Side chain changes in a minibinder against LolA

The target is the outer membrane lipoprotein carrier protein LolA from Armatimonadota.

Target sequence: MNALSLTLLIALSPQADSKAFAEEVVAKMNATLSKANALQGRAEVVSYGETEAFDFKFLKPNLARFQSKHLGVYQDGKSSYTMMLADKRYSVAPAPAAGLPAGASFNLGAMVGLEALVFPNDAKLTPTSAREERFAGKDCYAVQLKSEGNAQAKITLFVDRKNWLPAGWNYVLLDFSAKGQYKSLVLDPKLTPDQFSWRPPQGATRVGGE

Starting binder sequence: SKTLKKLKKEIEQFLKKNGNNPSNFSIFEAYLFYRYIKRTAKKSGLKIKEAYFVVSKKEDGKLRAPLFIIIEEL

Here is the predicted structure of the unmutated complex.
Amino acid sequence: MNALSLTLLIALSPQADSKAFAEEVVAKMNATLSKANALQGRAEVVSYGETEAFDFKFLKPNLARFQSKHLGVYQDGKSSYTMMLADKRYSVAPAPAAGLPAGASFNLGAMVGLEALVFPNDAKLTPTSAREERFAGKDCYAVQLKSEGNAQAKITLFVDRKNWLPAGWNYVLLDFSAKGQYKSLVLDPKLTPDQFSWRPPQGATRVGGE
Amino acid sequence: SKTLKKLKKEIEQFLKKNGNNPSNFSIFEAYLFYRYIKRTAKKSGLKIKEAYFVVSKKEDGKLRAPLFIIIEEL
């Protein structure tokens, strides 16, 4: 009559506990990222048939630089600047108190995709399931995320099983789609606040009000 | 022009179908939307003259980035 102990362990199968396991995967990723004071990397984002490379860096609490050939987002501790580089138009807002929502560096809501610094900060993302899946040559957990703000969004986060770092993501909201792959992601690079100083290039025009 | 009005209708139907309010887009969502519009306009023989975001910090401390676009015929 002691087979029930083994059956209970089997009843905690991946399907029965898939949400709890998905939450554990994300918690381990967030724990790994939260230990870092700084982050630097490069990602490739594919959207609408085009690949775009983004270089990014972050230093707690709210210093950030996120740049491609087309889009720049710069935070110097006081202000957040957003520029469409070809148009030479930029906007200014106060920087958030932390560069990512919830005050912790690189939490789940901030780390869905490279663009987490600017990804929907108002959406809660809840892990719903996870499975093993290879992504970009790495053994990953593919974590499905539910967006409270966009119930139709289908979001997959790939977490590297060896080091608990995000490897990439897939985002589909009906006809919106993008895929991201981190080509590099370095924790605690040597960064200083002066590396986040930014001013508009010559010829750039500020748009909007304060 | 008839081509611009047709494009506007197509974009409005896309947003309605997707259930999105562009005034609430994050910068990333706004940038994806810009890429969609750019591709769609090119297919219609139009181009984007200007595009920019007006970024604001909402009361919850989060950033929002409505997109403003000017489109012209080639």
């Amino acid at each position: 009559m002691n087979a029930l102990s083994l059956t209970l362990l089997i009843a905690l199968s991946p399907q029965a506990d898939s949400k709890a396991f998905a939450e554990e995967v994300v918690a381990k990723m967030n724990a790994t990222l939260s230990k870092a004071n700084a982050l630097q990397g490069r990602a490739e984002v594919v959207s609408y048939g085009e690949t775009e490379a983004f270089d990014f860096k972050f230093l707690k609490p709210n210093l950030a630089r996120f740049q491609s050939k087309h889009l720049g987002v710069y935070q110097d501790g006081k202000s957040s600047y957003t520029m469409m580089l070809a148009d030479k138009r930029y906007s200014v807002a106060p920087a958030p108190a932390a560069g990512l929502p919830a005050g912790a560096s690189f939490n789940l809501g901030a780390m869905v995709g490279l663009e987490a610094l600017v990804f929907p900060n108002d959406a809660k993302l809840t892990p719903t399931s996870a499975r093993e899946e290879r992504f970009a040559g790495k053994d990953c957990y593919a974590v499905q995320l539910k967006s409270e703000g966009n119930a139709q969004a289908k979001i997959t986060l790939f977490v590297d099983r060896k080091n608990w770092l995000p490897a990439g993501w897939n985002y589909v909201l009906l006809d919106f789609s993008a895929k991201g792959q981190y080509k590099s992601l370095v924790l605690d690079p040597k960064l200083t606040p002066d590396q986040f100083s930014w001013r508009p290039p010559q010829g750039a025009t500020r748009v909007g009000g304060e | 022009s008839k081509t611009l009005k047709k494009l506007k209708k197509e974009i409005e139907q896309f947003l309605k179908k997707n259930g999105n309010n562009p005034s609430n887009f994050s910068i990333f969502e706004a940038y994806l939307f810009y890429r969609y519009i750019k591709r769609t306009a090119k297919k219609s023989g139009l181009k984007i003259k200007e595009a920019y975001f007006v970024v604001s910090k909402k009361e919850d401390g989060k950033l929002r980035a409505p997109l403003f676009i000017i489109i012209e015929e080639l």

All structures described here, and all gains and losses in binding, are computed rather than measured.

The first trial makes G61->Y in the starting design, which is the initial baseline. The predicted effect is that binding gets weaker. G61, in the binder's second strand, only grazes target P96, and the tyrosine cannot be placed reliably, so contacts do not explain the loss. Glycine stays.

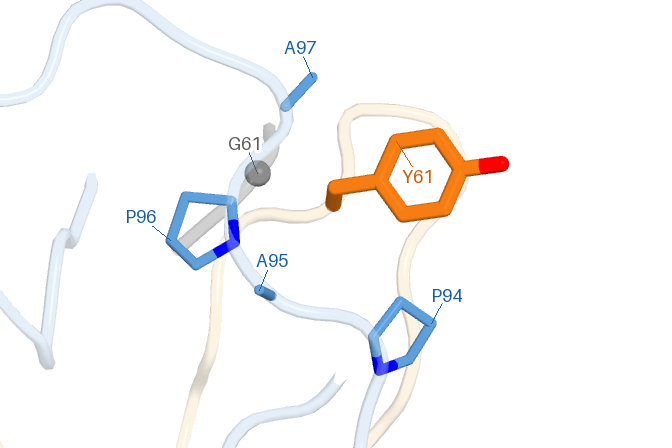
G61->Y beside target P94, A95 and P96, with the old residue in gray, the new one in orange and target residues in blue. These views use one predicted model apiece and draw its polar contacts as dashes; some don't hold up in repeat predictions, and the text doesn't count them.

Trial 2 combines K17->R and S26->G, and predicted affinity increases. In the binder's first helix, arginine keeps the lysine's salt bridge to target D175 and adds contact with target L174. Binder loop position 26 stays peripheral, brushing target V118 before and N121 after. The broader contact of arginine is a plausible cause, but neither mutation is tested alone. Both enter the baseline.

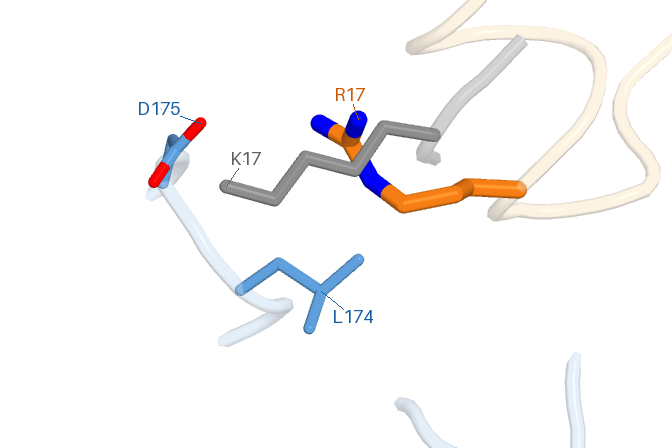
K17->R with target L174 and D175.

In trial 3, K57->Y is predicted to be unfavorable. K57, in the binder's first strand, lies against target P94 and hydrogen bonds to the backbone of target A95. Tyrosine touches target A93 and P94 but gives up that bond. Among several changes elsewhere, binder L63 loses target P96, suggesting that the ring disturbs the neighboring packing. The mutation is dropped.

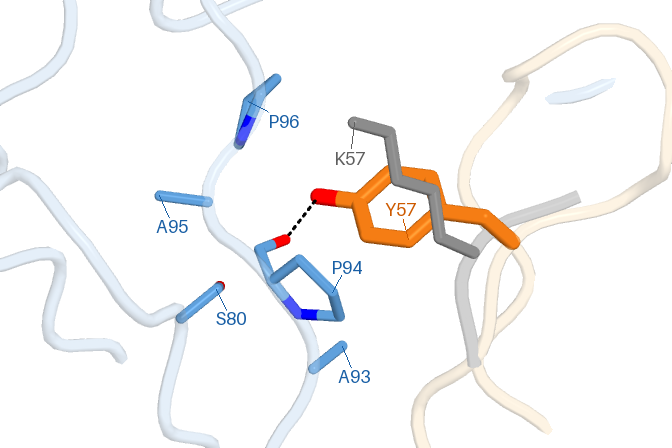
K57->Y near target A93, P94, A95 and P96.

Trial 4 makes K57->L, and binding is expected to get stronger. Leucine also gives up the bond to target A95, but it rests against both P94 and P96, while binder L63 gains contact with target S80. Proline rings offer a nonpolar surface, and leucine appears to fit this pair better than either a charged chain or a large ring. L57 joins the baseline.

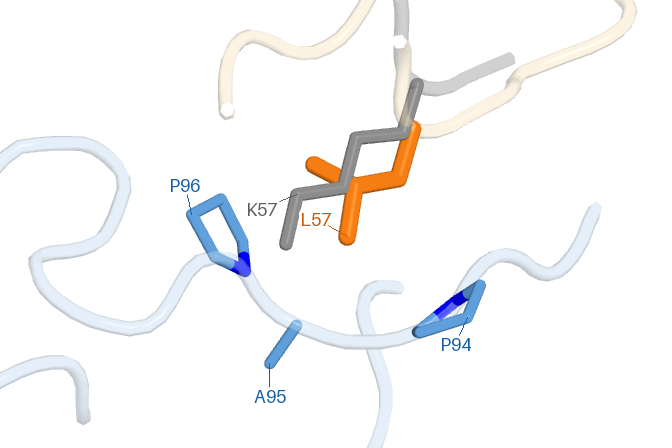
K57->L alongside target P94, A95 and P96.

Trial 5 introduces V55->P, and predicted affinity falls far below the baseline. V55, in the binder's first strand, contacts target T82, S91 and A93 and forms a backbone hydrogen bond with S91. The variant has no dependable modelled position. Proline lacks an amide hydrogen and restricts the backbone, so it probably disrupts strand pairing at this position. Valine is retained.

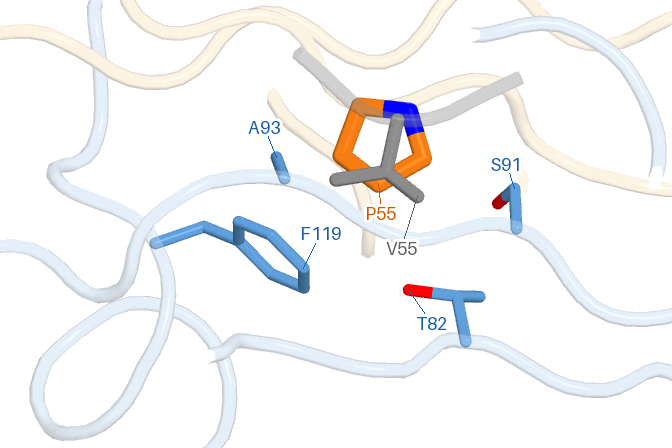
V55->P with target T82, S91 and A93.

In trial 6, V55->K is computed to be unfavorable. Lysine preserves the backbone bond to target S91 and adds hydrogen bonds to target S80, T82 and the Y81 backbone, but loses contact with A93. The new bonds may not repay the cost of partly burying a charge and removing a good strand former. More contacts need not make a better design, and V55 stays.

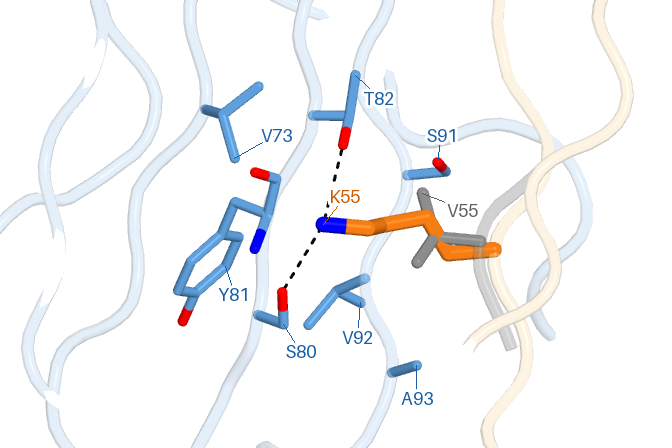
V55->K among target S80, Y81, T82 and S91.

Trial 7 pairs R17->W with L63->T, and binding is predicted to get much weaker. Tryptophan still meets target L174 and makes a backbone hydrogen bond to target N150, but cannot keep the salt bridge to D175. In the binder's second strand, L63 lies against target S80 and P96, whereas the shorter threonine scarcely reaches P96. Either loss could matter, and both mutations are discarded.

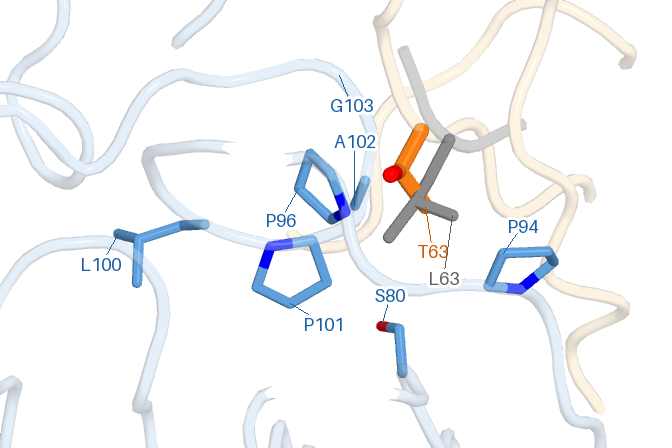
L63->T near target S80, P94 and P96.

Trial 8 places Y31->R and L63->I on the binder, and predicted affinity drops sharply. Y31, in the binder's second helix, hydrogen bonds to target E52 and nestles among target F54, H70, L71 and M84. Neither new residue can be located with confidence. Arginine may suit this largely nonpolar site poorly, and isoleucine may fit target S80 and P96 less well than leucine, but the effects cannot be separated. The baseline is unchanged.

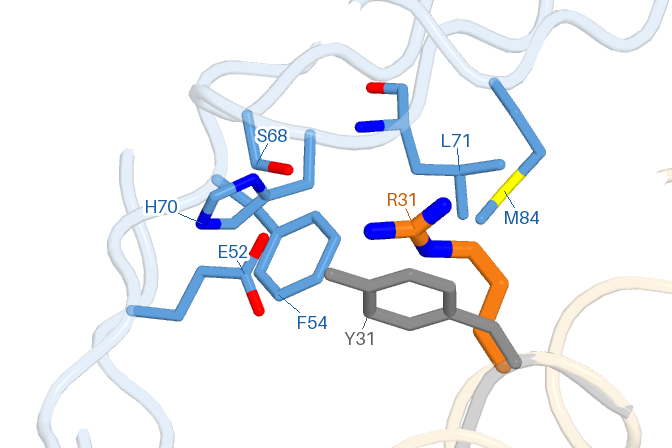
Y31->R, laid onto the baseline pose, with target E52, F54, H70, L71 and M84.

In trial 9, F28->Y with L57->I is predicted to be strongly unfavorable. F28, in the binder's second helix, contacts target F66, L71 and A116 in the baseline, while tyrosine sits against target V45 and F54. Isoleucine loses target P96 and only skims P94. A hydroxyl in nonpolar surroundings and poorer coverage of the prolines are both possible costs. Neither mutation is kept.

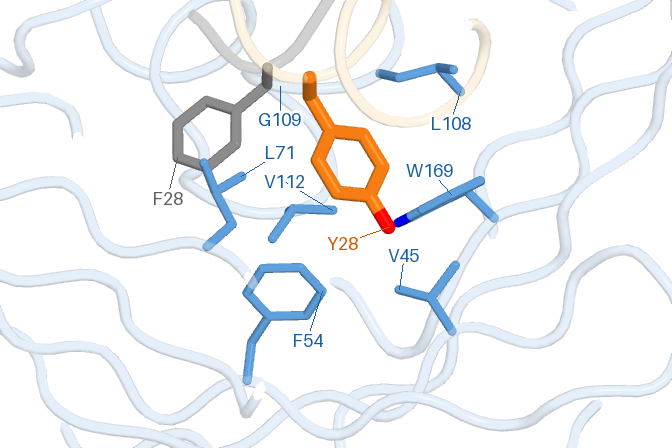
F28->Y among target V45, F54, L71 and W169.

Trial 10 combines F53->S and L57->W, and binding is expected to get much weaker. F53, in the binder's first strand, covers target L71, T82 and M84. No reliable bound arrangement emerges, so the explanation rests on chemistry: serine is probably too small and polar for that patch, and tryptophan may be too bulky beside target P94 and P96. The baseline stands.

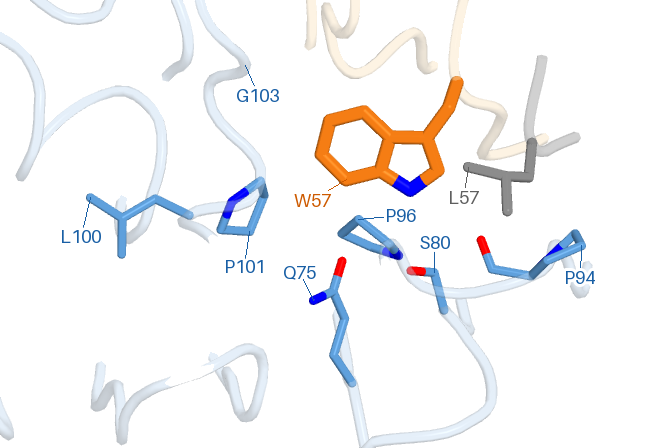
L57->W near target Q75, S80, P94 and P96.

Trial 11 makes R17->S and L57->K, and predicted affinity decreases. Serine loses the salt bridge to target D175 and has only glancing contact with target Q152 and L174. The restored lysine reaches target P94 but not P96, and the binder shifts on the target. This agrees with the preference for leucine in trial 4, although serine may share the blame. Both are dropped.

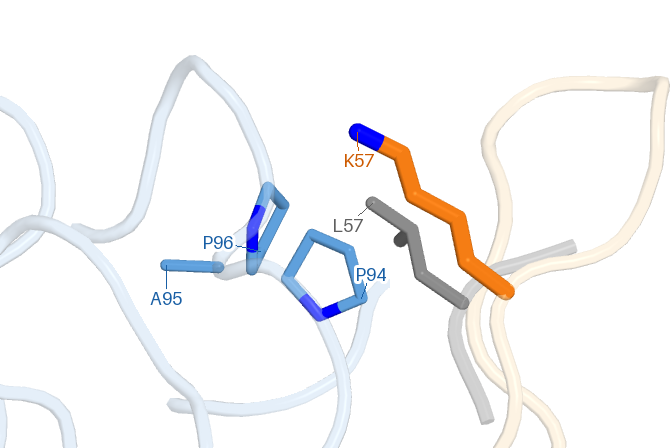
L57->K beside target P94, A95 and P96.

In trial 12, N18->H with F53->N is computed to be highly unfavorable. In the baseline, N18 of the binder's first helix touches target L173, and binder F53 covers target L71, T82 and M84. The variant's placement is too uncertain to give new contacts. As in trial 10, a polar residue facing that mostly nonpolar patch is a reasonable suspect, but again it is not tested alone. Neither mutation is carried forward.

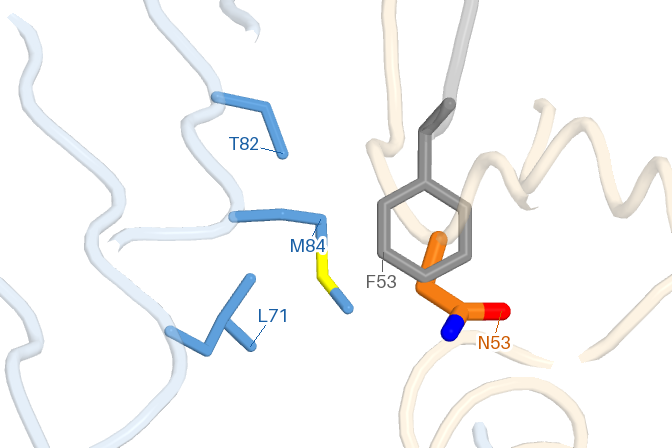
F53->N, laid onto the baseline pose, with target L71, T82 and M84.

Trial 13 pairs N20->M with F53->L, and the predicted effect is that binding gets stronger. Binder loop residue N20 hardly reaches target P120, whereas methionine settles against target F176. Leucine keeps target T82 and M84 while losing L71, and binder N18 gains a hydrogen bond to target D175. A smaller nonpolar residue thus seems sufficient at position 53, and methionine may add useful hydrophobic contact. The two enter the baseline together.

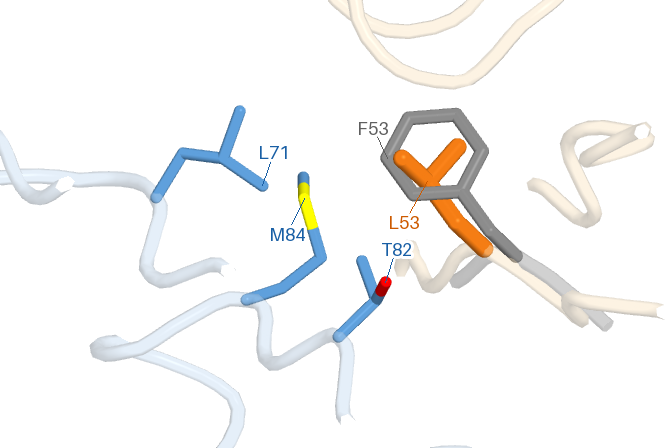
F53->L facing target L71, T82 and M84.

Trial 14 introduces L53->P and K62->L, and predicted affinity declines from the new baseline. Proline still contacts target T82 and M84 and has a backbone hydrogen bond to S91, so its contacts reveal no clear defect. In the binder's second strand, K62 hydrogen bonds to the backbone of target N121, while leucine instead touches target A102. The lost bond or strain from proline could be responsible. L53 and K62 stay.

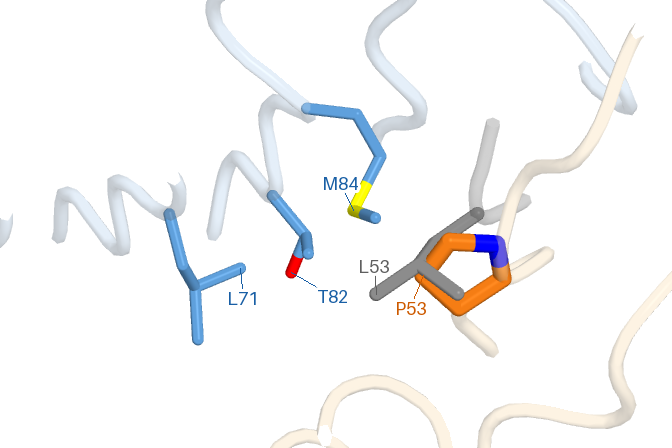
L53->P with target L71, T82 and M84.

In trial 15, the combination of G26->S, L32->P and A51->V is predicted to be very unfavorable. Beforehand, binder G26 brushes target N121, binder L32 leans on target L117, and binder A51 makes a backbone hydrogen bond to target D87. None of the replacements can be positioned reliably. Proline within the second helix is the likeliest culprit because it interrupts helical hydrogen bonding, though this is an inference. All three are discarded.

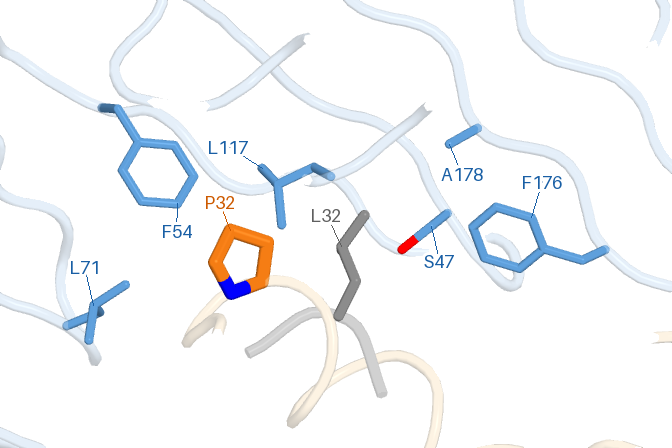
L32->P, laid onto the baseline pose, near target L117, F176 and A178.

Trial 16 makes N18->T, F25->L and T40->K, and binding is expected to get stronger. At binder position 18, threonine gives up hydrogen bonds to target N150 and D175 but touches L174 as well as L173. In the binder's second helix, T40 has no lasting target contact, whereas lysine forms a salt bridge to target D175, as binder R17 loses its own. Binder F14 also gains target L173 and L174, and loop position 25 makes no consistent contact before or after. The gain may come from fuller coverage of the two target leucines while D175 keeps a charged partner. All three mutations are kept.

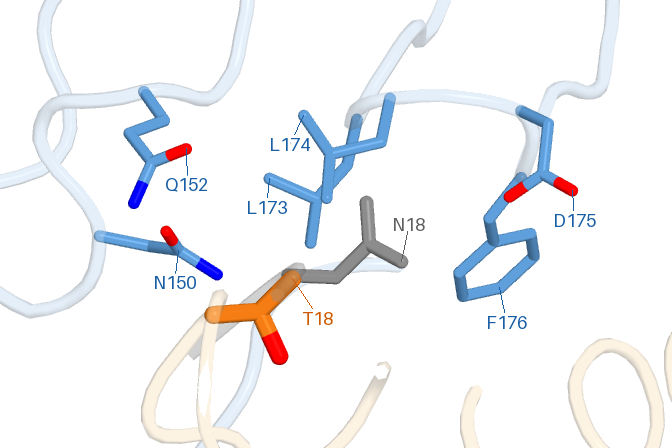
N18->T near target N150, L173, L174 and D175.

This design is the best overall and is predicted to bind far better than the start. It carries K17->R, N18->T, N20->M, F25->L, S26->G, T40->K, F53->L and K57->L.

Final binder sequence: SKTLKKLKKEIEQFLKRTGMNPSNLGIFEAYLFYRYIKRKAKKSGLKIKEAYLVVSLKEDGKLRAPLFIIIEEL

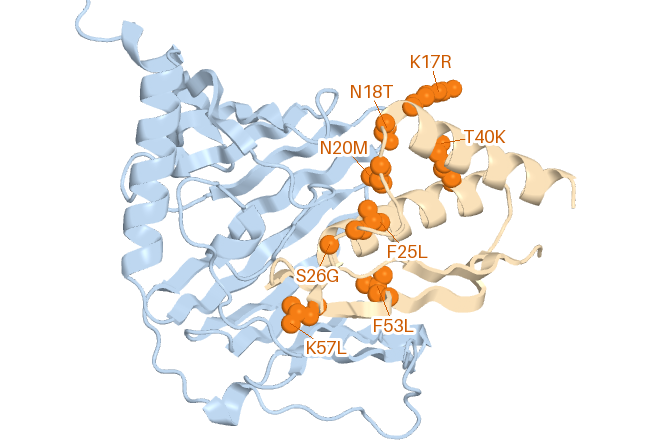
The final complex, with the target in pale blue, the binder in pale orange and side chains that differ from the start as orange spheres.

Against this target, the predictions favor nonpolar side chains of moderate size along the binder's strands: L53 on target T82 and M84, V55 with its backbone bonded to target S91, and L57 across target P94 and P96, with binder L63 alongside. The preferences at 55 and 57 are the best supported, since they rest on single mutations.

In the binder's second helix, the favored designs keep aromatic F28 and Y31 against the hydrophobic surface around target F54, with Y31 also bonding to target E52. Binder F14, R17, T18 and M20 together cover target L173, L174 and F176. Opposite charges complete the interface, with binder K40, R35, R64 and E50 pairing with target D175, E52, D122 and R89, respectively.

The predictions disfavor proline or lysine at binder position 55 and tyrosine at 57 or 61. Less certainly, because the mutations come in combinations, they also argue against proline at 32 or 53, small polar residues at 53, arginine at 31, tyrosine at 28, and leaving target D175 without a positive partner.